# Minibinder mutations against the NitFhit HIT domain

The target was the HIT domain of the nitrilase and fragile histidine triad fusion protein NitFhit from Drosophila melanogaster.

Target sequence: DRPFATNIVDKRTIFYESEHCFAFTNLRCVVKGHVLVSTKRVTPRLCGLDCAEMADMFTTVCLVQRLLEKIYQTTSATVTVQDGAQAGQTVPHVHFHIMPRRLGDFGH

Starting binder: SLEEELERLRPHMINLLKRKIRELKNSKDPVERMMLRMYKELLRRLRAAKTSDVLKVIADIIEEARAVPGQEEFIKNVLAAALELMIANQ

Predicted structure:
């Protein structure tokens, strides 16, 4: 299991781990294939990551994006972070949403 | 080529599924019994699918499993297997 701010992410949902990050499935999905990538270190803000964490995180995000685009047979994804409570961050721990996208899926 | 990648993906997934089915076949736990059913259904669909449908079969079962309580580990294992193959084919 891994800490996710004051919550726990069950290891049974973690499908990939890098040196500084982990990728896991979430309960609520915006689109089919929506997953999350989070830092292992509990830290609330994107700009609080060091250079090694930033590099590892974006490498992991890109790897996960390629997986999802392949499985869900698309060439597009939304990759987003809500950084800070006023941007809608409800868990104060850096995490990225990775969503494979296609025309007509969620109103676009 | 995509067809060559799918020809490698299908047997790898089938072997993983056979192993998971064997591990769970005697389980009495309701969550594990449902997971066993999910593995068996994916196996059935993968065996029946033409090559062009293999990825759709995988995506469809993942999304079906999201609606089934307690099947997070099933989803994780399918995603992890697909990722492992993608990395190996780079």
């Amino acid at each position: 299991d891994r800490p996710f701010a004051t919550n726990i992410v069950d290891k049974r949902t973690i499908f990939y781990e890098s040196e500084h990050c982990f990728a896991f499935t979430n309960l609520r999905c915006v689109v089919k294939g929506h997953v999350l990538v989070s830092t292992k270190r509990v830290t609330p803000r994107l700009c609080g990551l060091d250079c090694a964490e930033m590099a590892d995180m974006f490498t992991t995000v890109c790897l996960v994006q390629r997986l999802l685009e392949k499985i869900y047979q698309t060439t597009s994804a939304t990759v987003t972070v809500q950084d800070g409570a006023q941007a809608g961050q409800t868990v104060p721990h850096v995490h990225f949403h990775i969503m494979p996208r296609r025309l007509g899926d969620f109103g676009h | 080529s995509l067809e060559e990648e799918l020809e490698r993906l299908r047997p790898h997934m089938i072997n993983l599924l056979k192993r998971k089915i064997r591990e769970l076949k005697n389980s009495k736990d309701p969550v594990e019994r449902m997971m066993l059913r999910m593995y068996k259904e994916l196996l059935r669909r993968l065996r029946a699918a033409k090559t062009s449908d293999v990825l759709k079969v995988i995506a469809d079962i993942i999304e079906e499993a999201r609606a089934v309580p307690g099947q997070e580990e099933f989803i994780k294992n399918v995603l992890a297997a697909a990722l492992e193959l993608m990395i190996a084919n780079q």

All structures and binding outcomes here were predictions from modelled interfaces, not measurements.

## L55P, R66K, K76A

On binder helix 3, L55 lay against target K70 and Q73, while R66 touched target C29 and hydrogen-bonded to the target backbone at N26 and H34. On helix 4, K76 spanned target R12 through F15. The candidate was predicted to bind far worse than the start, which remained the running best. No reliable pose emerged; proline may have disrupted helix 3.

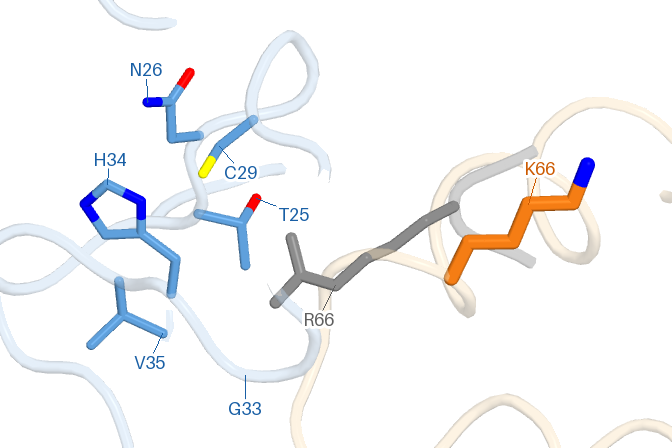
R66K near target N26, C29 and H34, with the old side chain gray, the new one orange and target residues blue. Throughout, dashed lines are the polar contacts of just the one model drawn; the description keeps to bonds found in a majority of the models.

## L2E, L55F, R66K, A67Q

Binder L55, beside target K70 and Q73, and the backbone-binding R66 changed along with L2 (helix 1) and A67 (helix 3), which lacked steady contacts. The calculation favored this candidate, making it the running best. F55 rested on target K70 and I71, while K66 lost the hydrogen bonds and only grazed target C29 and G33. Aromatic packing plausibly outweighed that loss, though no mutation was isolated.

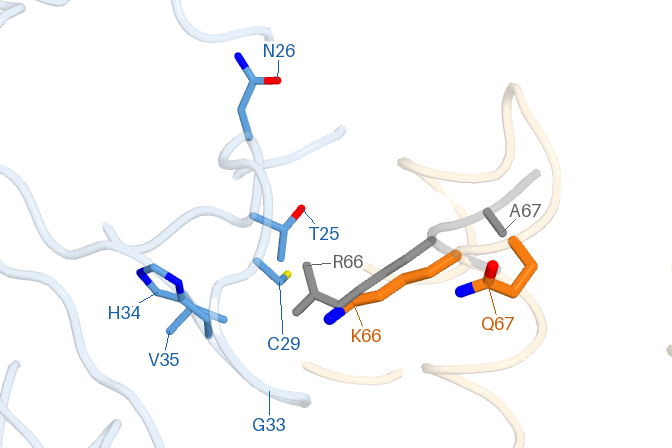
R66K and A67Q with target N26, C29, G33 and H34.

## F55M, K56V, A59V

Along helix 3, F55 contacted target K70 and I71, K56 brushed I71, and A59 sat against I71 and Y72. These mutations were strongly disfavored and dropped. M55 met target I71 and Q73, and V59 kept alanine's partners, but binder E63 lost its hydrogen bond to target G33. Bulkier, branched V59 may have displaced the helix.

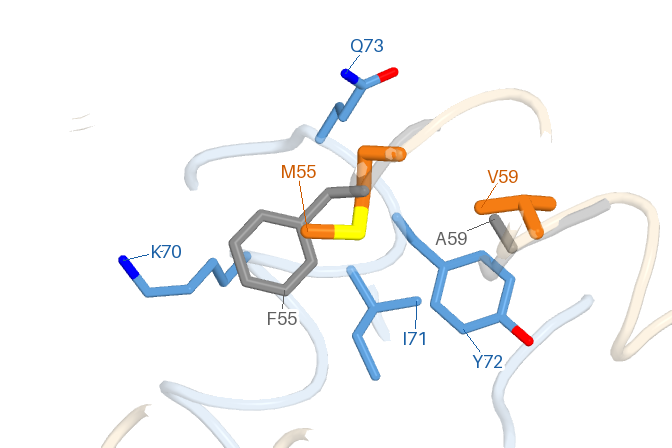
F55M and A59V beside target K70, I71, Y72 and Q73.

## R8K, K56Q, I61M, M86L

M86 on helix 4 touched target L63, R66, L67 and K70. Binder K56 grazed target I71, while R8 and I61 had no steady partners. Predicted binding was about unchanged, and the running best stayed. L86 retained all but target L63, suggesting that leucine could largely substitute for methionine.

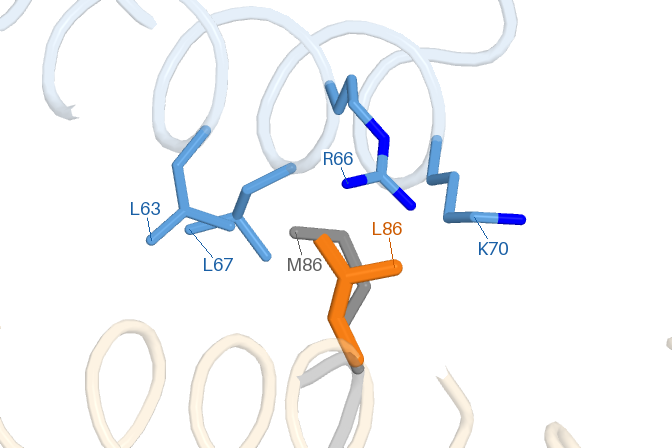
M86L with target L63, R66, L67 and K70.

## L83I, M86E, I87L

All three helix 4 residues contacted target L63, with L83 also reaching target F15, Y16 and L67. The combination was predicted to be severely damaging and was discarded. It gave no dependable pose, possibly because E86 put a charge against a largely hydrophobic patch.

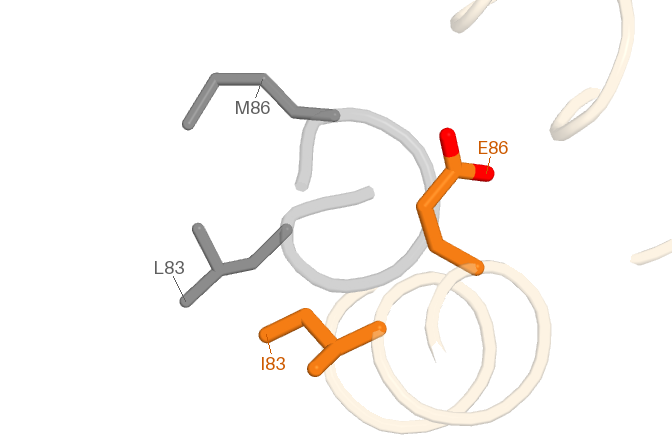
L83I and M86E, with the old binder overlaid on the new pose and no target residue near enough to draw.

## M38F, Q67K, M86L

Of these binder residues, M38 (helix 2) and Q67 had no lasting contacts, while M86 met the patch around target L67. The candidate was predicted to bind worse and was not kept. L86 missed target L63, binder E5 lost its salt bridge to target K70, and A80 left target F15. Which mutation was responsible remained unclear.

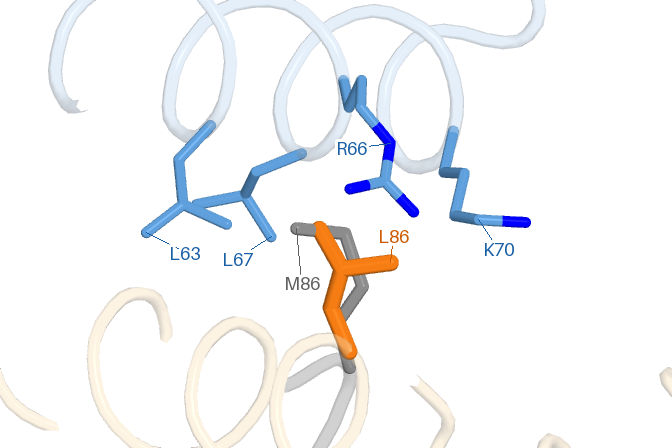
M86L facing target L63, R66, L67 and K70.

## F55E, I58M, E63I

On helix 3, F55 covered target K70 and I71, I58 brushed I71, and E63 hydrogen-bonded to target Y72 and the G33 backbone. The calculation heavily disfavored the set, leaving the running best intact. No trustworthy pose resulted. Removing both an aromatic ring and a hydrogen-bonding carboxylate probably loosened this helix's hold.

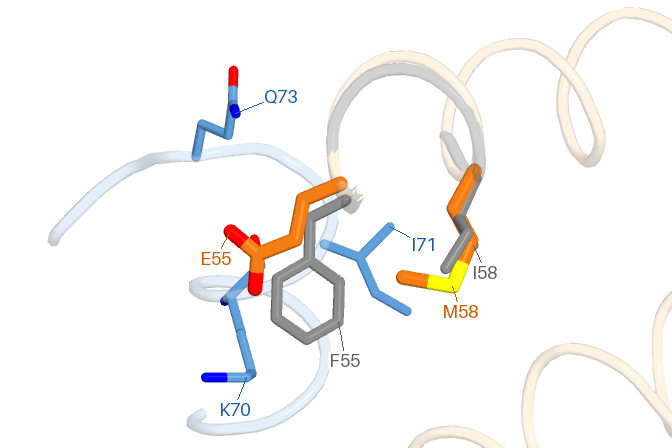
F55E and I58M near target K70, I71 and Q73.

## K56M, E63D, E73D

Binder K56 skimmed target I71, E63 bonded to target G33 and Y72, and E73 on helix 4 touched target R12. The mutations were predicted to be tolerated, without gain, and were not adopted. D63 kept only the Y72 hydrogen bond and D73 still met target R12, so shorter acids apparently sufficed.

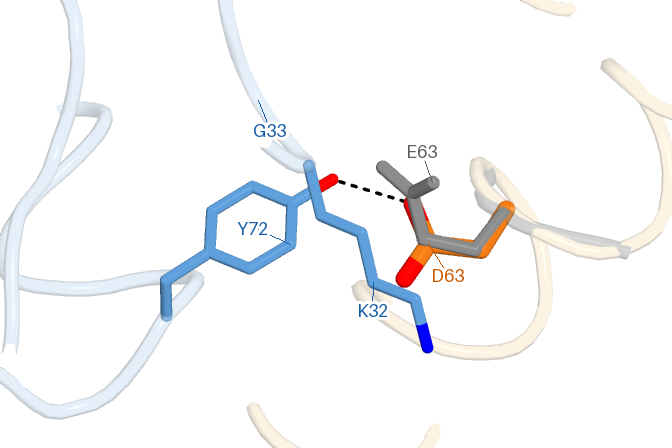
E63D with target K32, G33 and Y72.

## K56V, K66N, L79W, A80W

L79 and A80 on helix 4 rested on target F15, while binder K56 and K66 made only glancing contacts. Predicted binding fell sharply, and the candidate was set aside. W79 reached further, to target T25, V35, L67, L68, I71 and Y72, but binder E63 lost its bond to target G33 and E72 left target T13. The tryptophans may have wedged the surfaces apart.

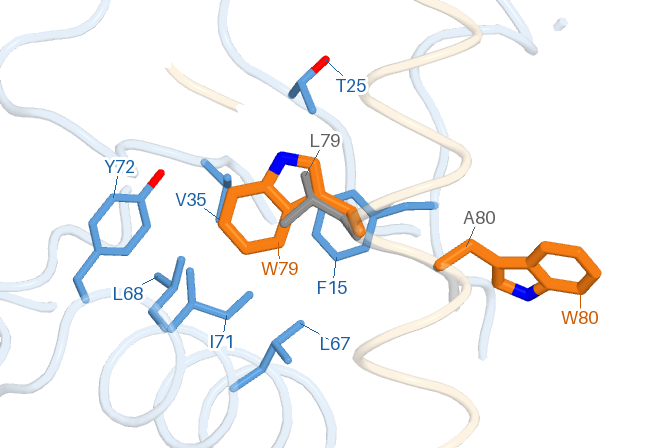
L79W and A80W among target F15, T25, L67 and Y72.

## F55L, V68I, M86L

Binder F55 touched target K70 and I71, M86 lay by target L67, and loop residue V68 had no steady partner. This candidate was disfavored by the calculation and dropped. L55 traded target I71 for Q73, and L86 held only target R66 and L67. Thinner hydrophobic packing was a likely cause.

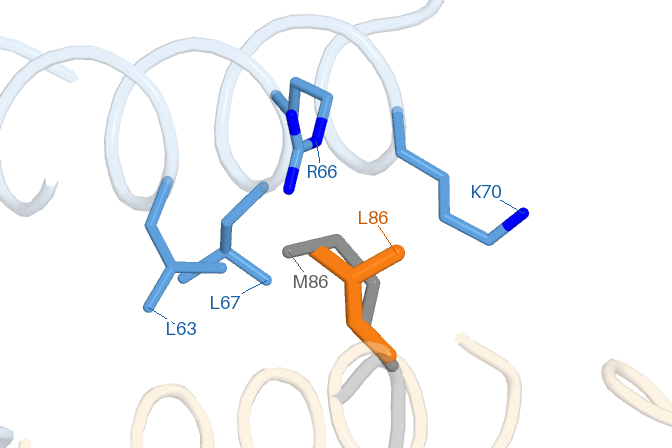
M86L beside target L63, R66, L67 and K70.

## N15D, D53E, F55L, K76A

Binder K76 stretched along target R12 through F15, and F55 covered target K70 and I71; N15 and D53 lacked stable contacts. The set was predicted to be damaging and was not retained. A76 reached only target T13, and L55 only target Q73. The smaller side chains probably covered too little surface.

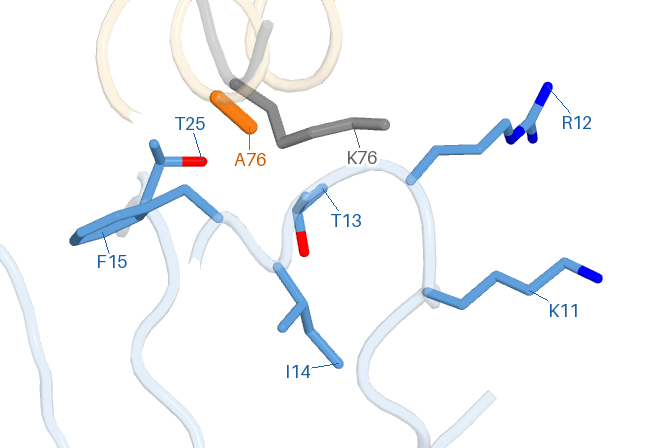
K76A with target R12, T13, I14 and F15.

## F55L, K76A, L85F, A88Q

F55 and K76, with those same partners, changed alongside L85 and A88, helix 4 residues without steady contacts. The calculation preferred the running best. A76 again kept only target T13, and L55 only target K70. New contacts to target T25 and L27 elsewhere apparently did not compensate.

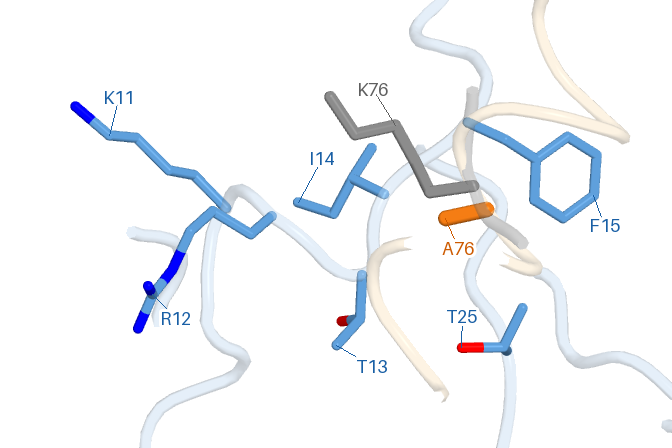
K76A near target R12 through F15 and T25.

## E5Y, S52E, M86L

E5 on helix 1 formed a salt bridge with target K70, which M86 also touched; S52 on helix 3 had no regular partner. Predicted to be slightly advantageous, this candidate became the running best. Y5 grazed target L67 and K70, and L86 met target R66, L67 and K70. Binder E2 took over the salt bridge, perhaps offsetting the removal of E5.

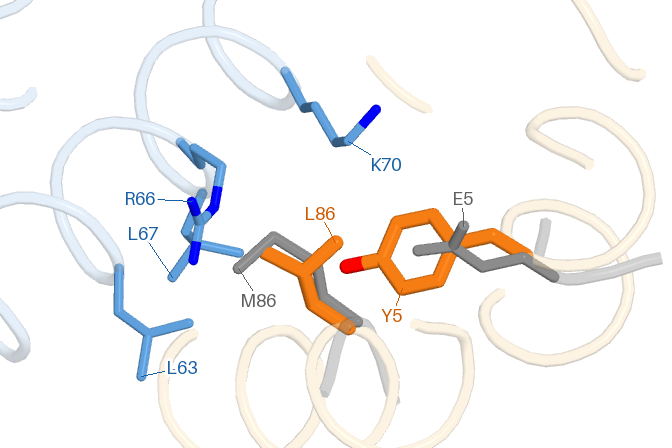
M86L and E5Y with target L63, R66, L67 and K70.

## D53E, F55L, A59S, L86M

Binder F55 now touched target K70, I71 and Q73, A59 met target I71 and Y72, and L86 lay by target L67; D53 lacked steady contacts. The calculation found little difference, so nothing was carried forward. S59 and M86 preserved their positions' partners, while L55 lost target I71. A new backbone hydrogen bond between binder K56 and target Q73 may have helped compensate.

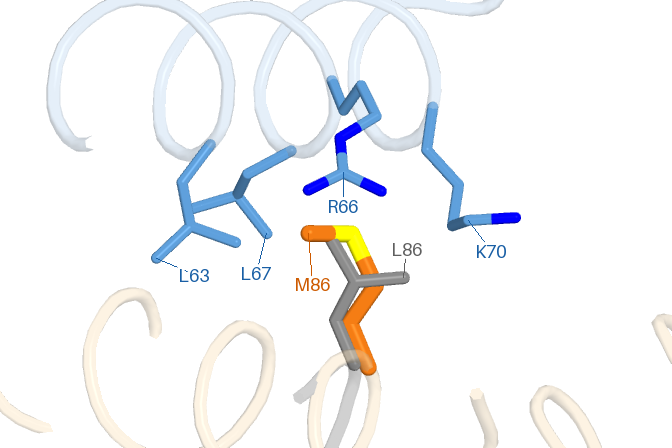
L86M beside target L63, R66, L67 and K70.

## L17A, D53E, K56Q

Neither L17 on helix 1 nor D53 and K56 on helix 3 steadily touched the target in the running best. The candidate was predicted to bind slightly better and replaced it. Q56 hydrogen-bonded to target Q73, while binder Y5 and I58 settled onto target K70 and I71, respectively. The amide may have helped in this setting, although it had made no such bond in the earlier K56Q candidate.

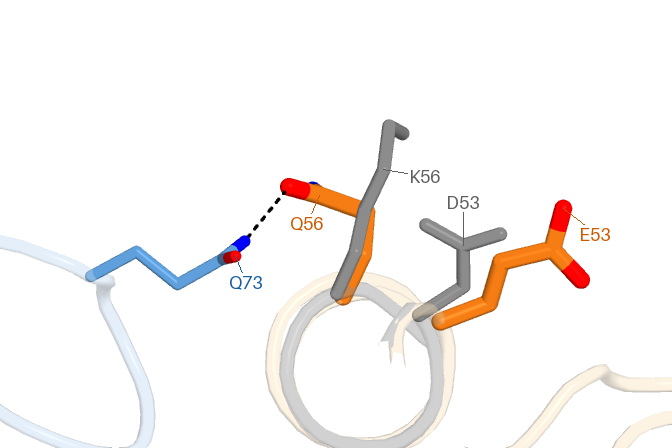
K56Q and D53E with target Q73.

## F55D, A82N, L83F

Binder F55 covered target K70, I71 and Q73. On helix 4, A82 brushed target L67 and I71, and L83 contacted target F15, Y16, L63 and L67. The set was strongly disfavored and discarded. F83 added target V64, but D55 retained only target Q73. Lost packing at position 55 or crowding at 83 could have explained the drop.

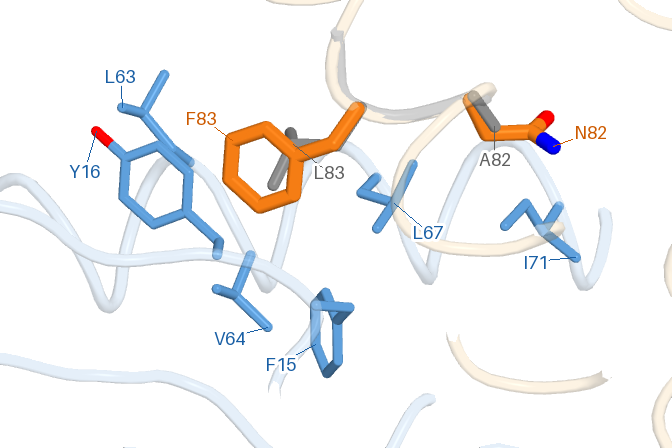
L83F and A82N among target F15, Y16, V64 and L67.

## F55L, K76A, L86M

Binder F55 and L86 flanked target K70, and K76 ran along target R12 through F15. Binding was predicted to worsen, and the running best stood. M86 regained target L63, but L55 lost target I71 and A76 held only target T13, again suggesting a cost to shortening those two side chains.

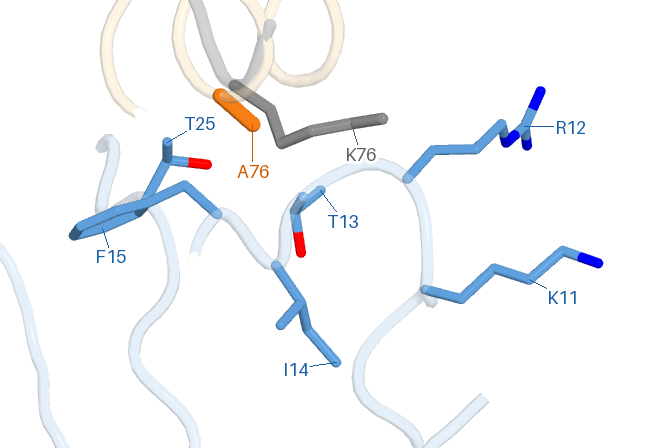
K76A facing target R12, T13, I14 and F15.

## E72Y, L79Y, L83V

On helix 4, E72 touched target T13, while L79 and L83 shared target F15. The calculation disfavored this candidate, and it was not kept. Both tyrosines gained contacts, including a hydrogen bond from Y79 to target Y72. However, V83 lost target L63, and binder Q56 and E63 lost their bonds to target Q73 and G33. Added bulk on helix 4 may have unseated helix 3.

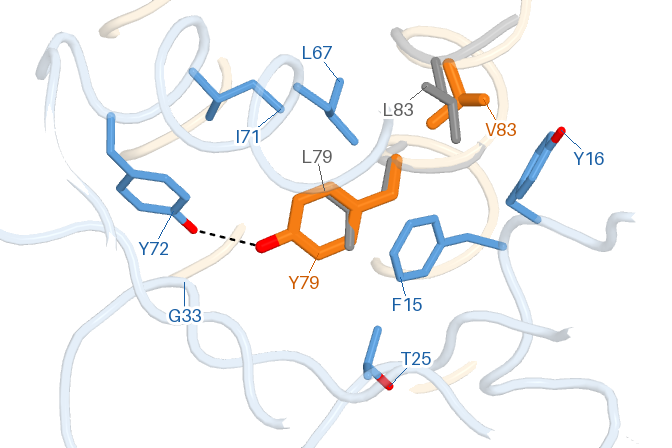
L79Y and L83V with target F15, T25, L67 and Y72.

## The final design and what the predictions favored

The overall best carried L2E, E5Y, L17A, S52E, D53E, L55F, K56Q, R66K, A67Q and M86L. It was predicted to bind far better than the start, with a confidently modelled interface.

Final binder: SEEEYLERLRPHMINLAKRKIRELKNSKDPVERMMLRMYKELLRRLRAAKTEEVFQVIADIIEEAKQVPGQEEFIKNVLAAALELLIANQ

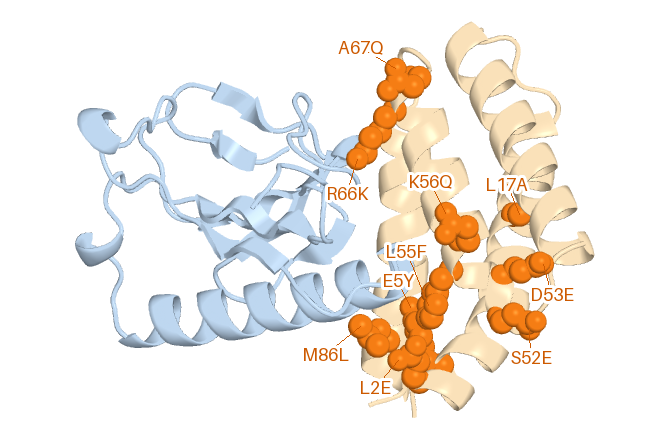
The final complex, with the target pale blue, the binder pale orange and side chains differing from the start as orange spheres.

On binder helix 3, the predictions favored phenylalanine at 55 against target K70 and I71, a small residue at 59, and an acid at 63 bonding to target Y72. Glutamine at 56 offered a possible extra bond to target Q73.

On helix 4, they favored a long lysine at 76 across target R12 through F15, small A80, and medium hydrophobic side chains at 79, 83, 86 and 87 over target F15, Y16, L63 and L67. Either leucine or methionine suited 86. From helix 1, a glutamate at 2 or 5 could pair with target K70.

The predictions disfavored candidates with proline or an acid at 55, alanine at 76, large aromatics at 79, replacements for L83, or glutamate at 86. Because mutations always came in groups, these preferences remained inferences. Extra contacts in one place tended not to pay when established ones were lost elsewhere.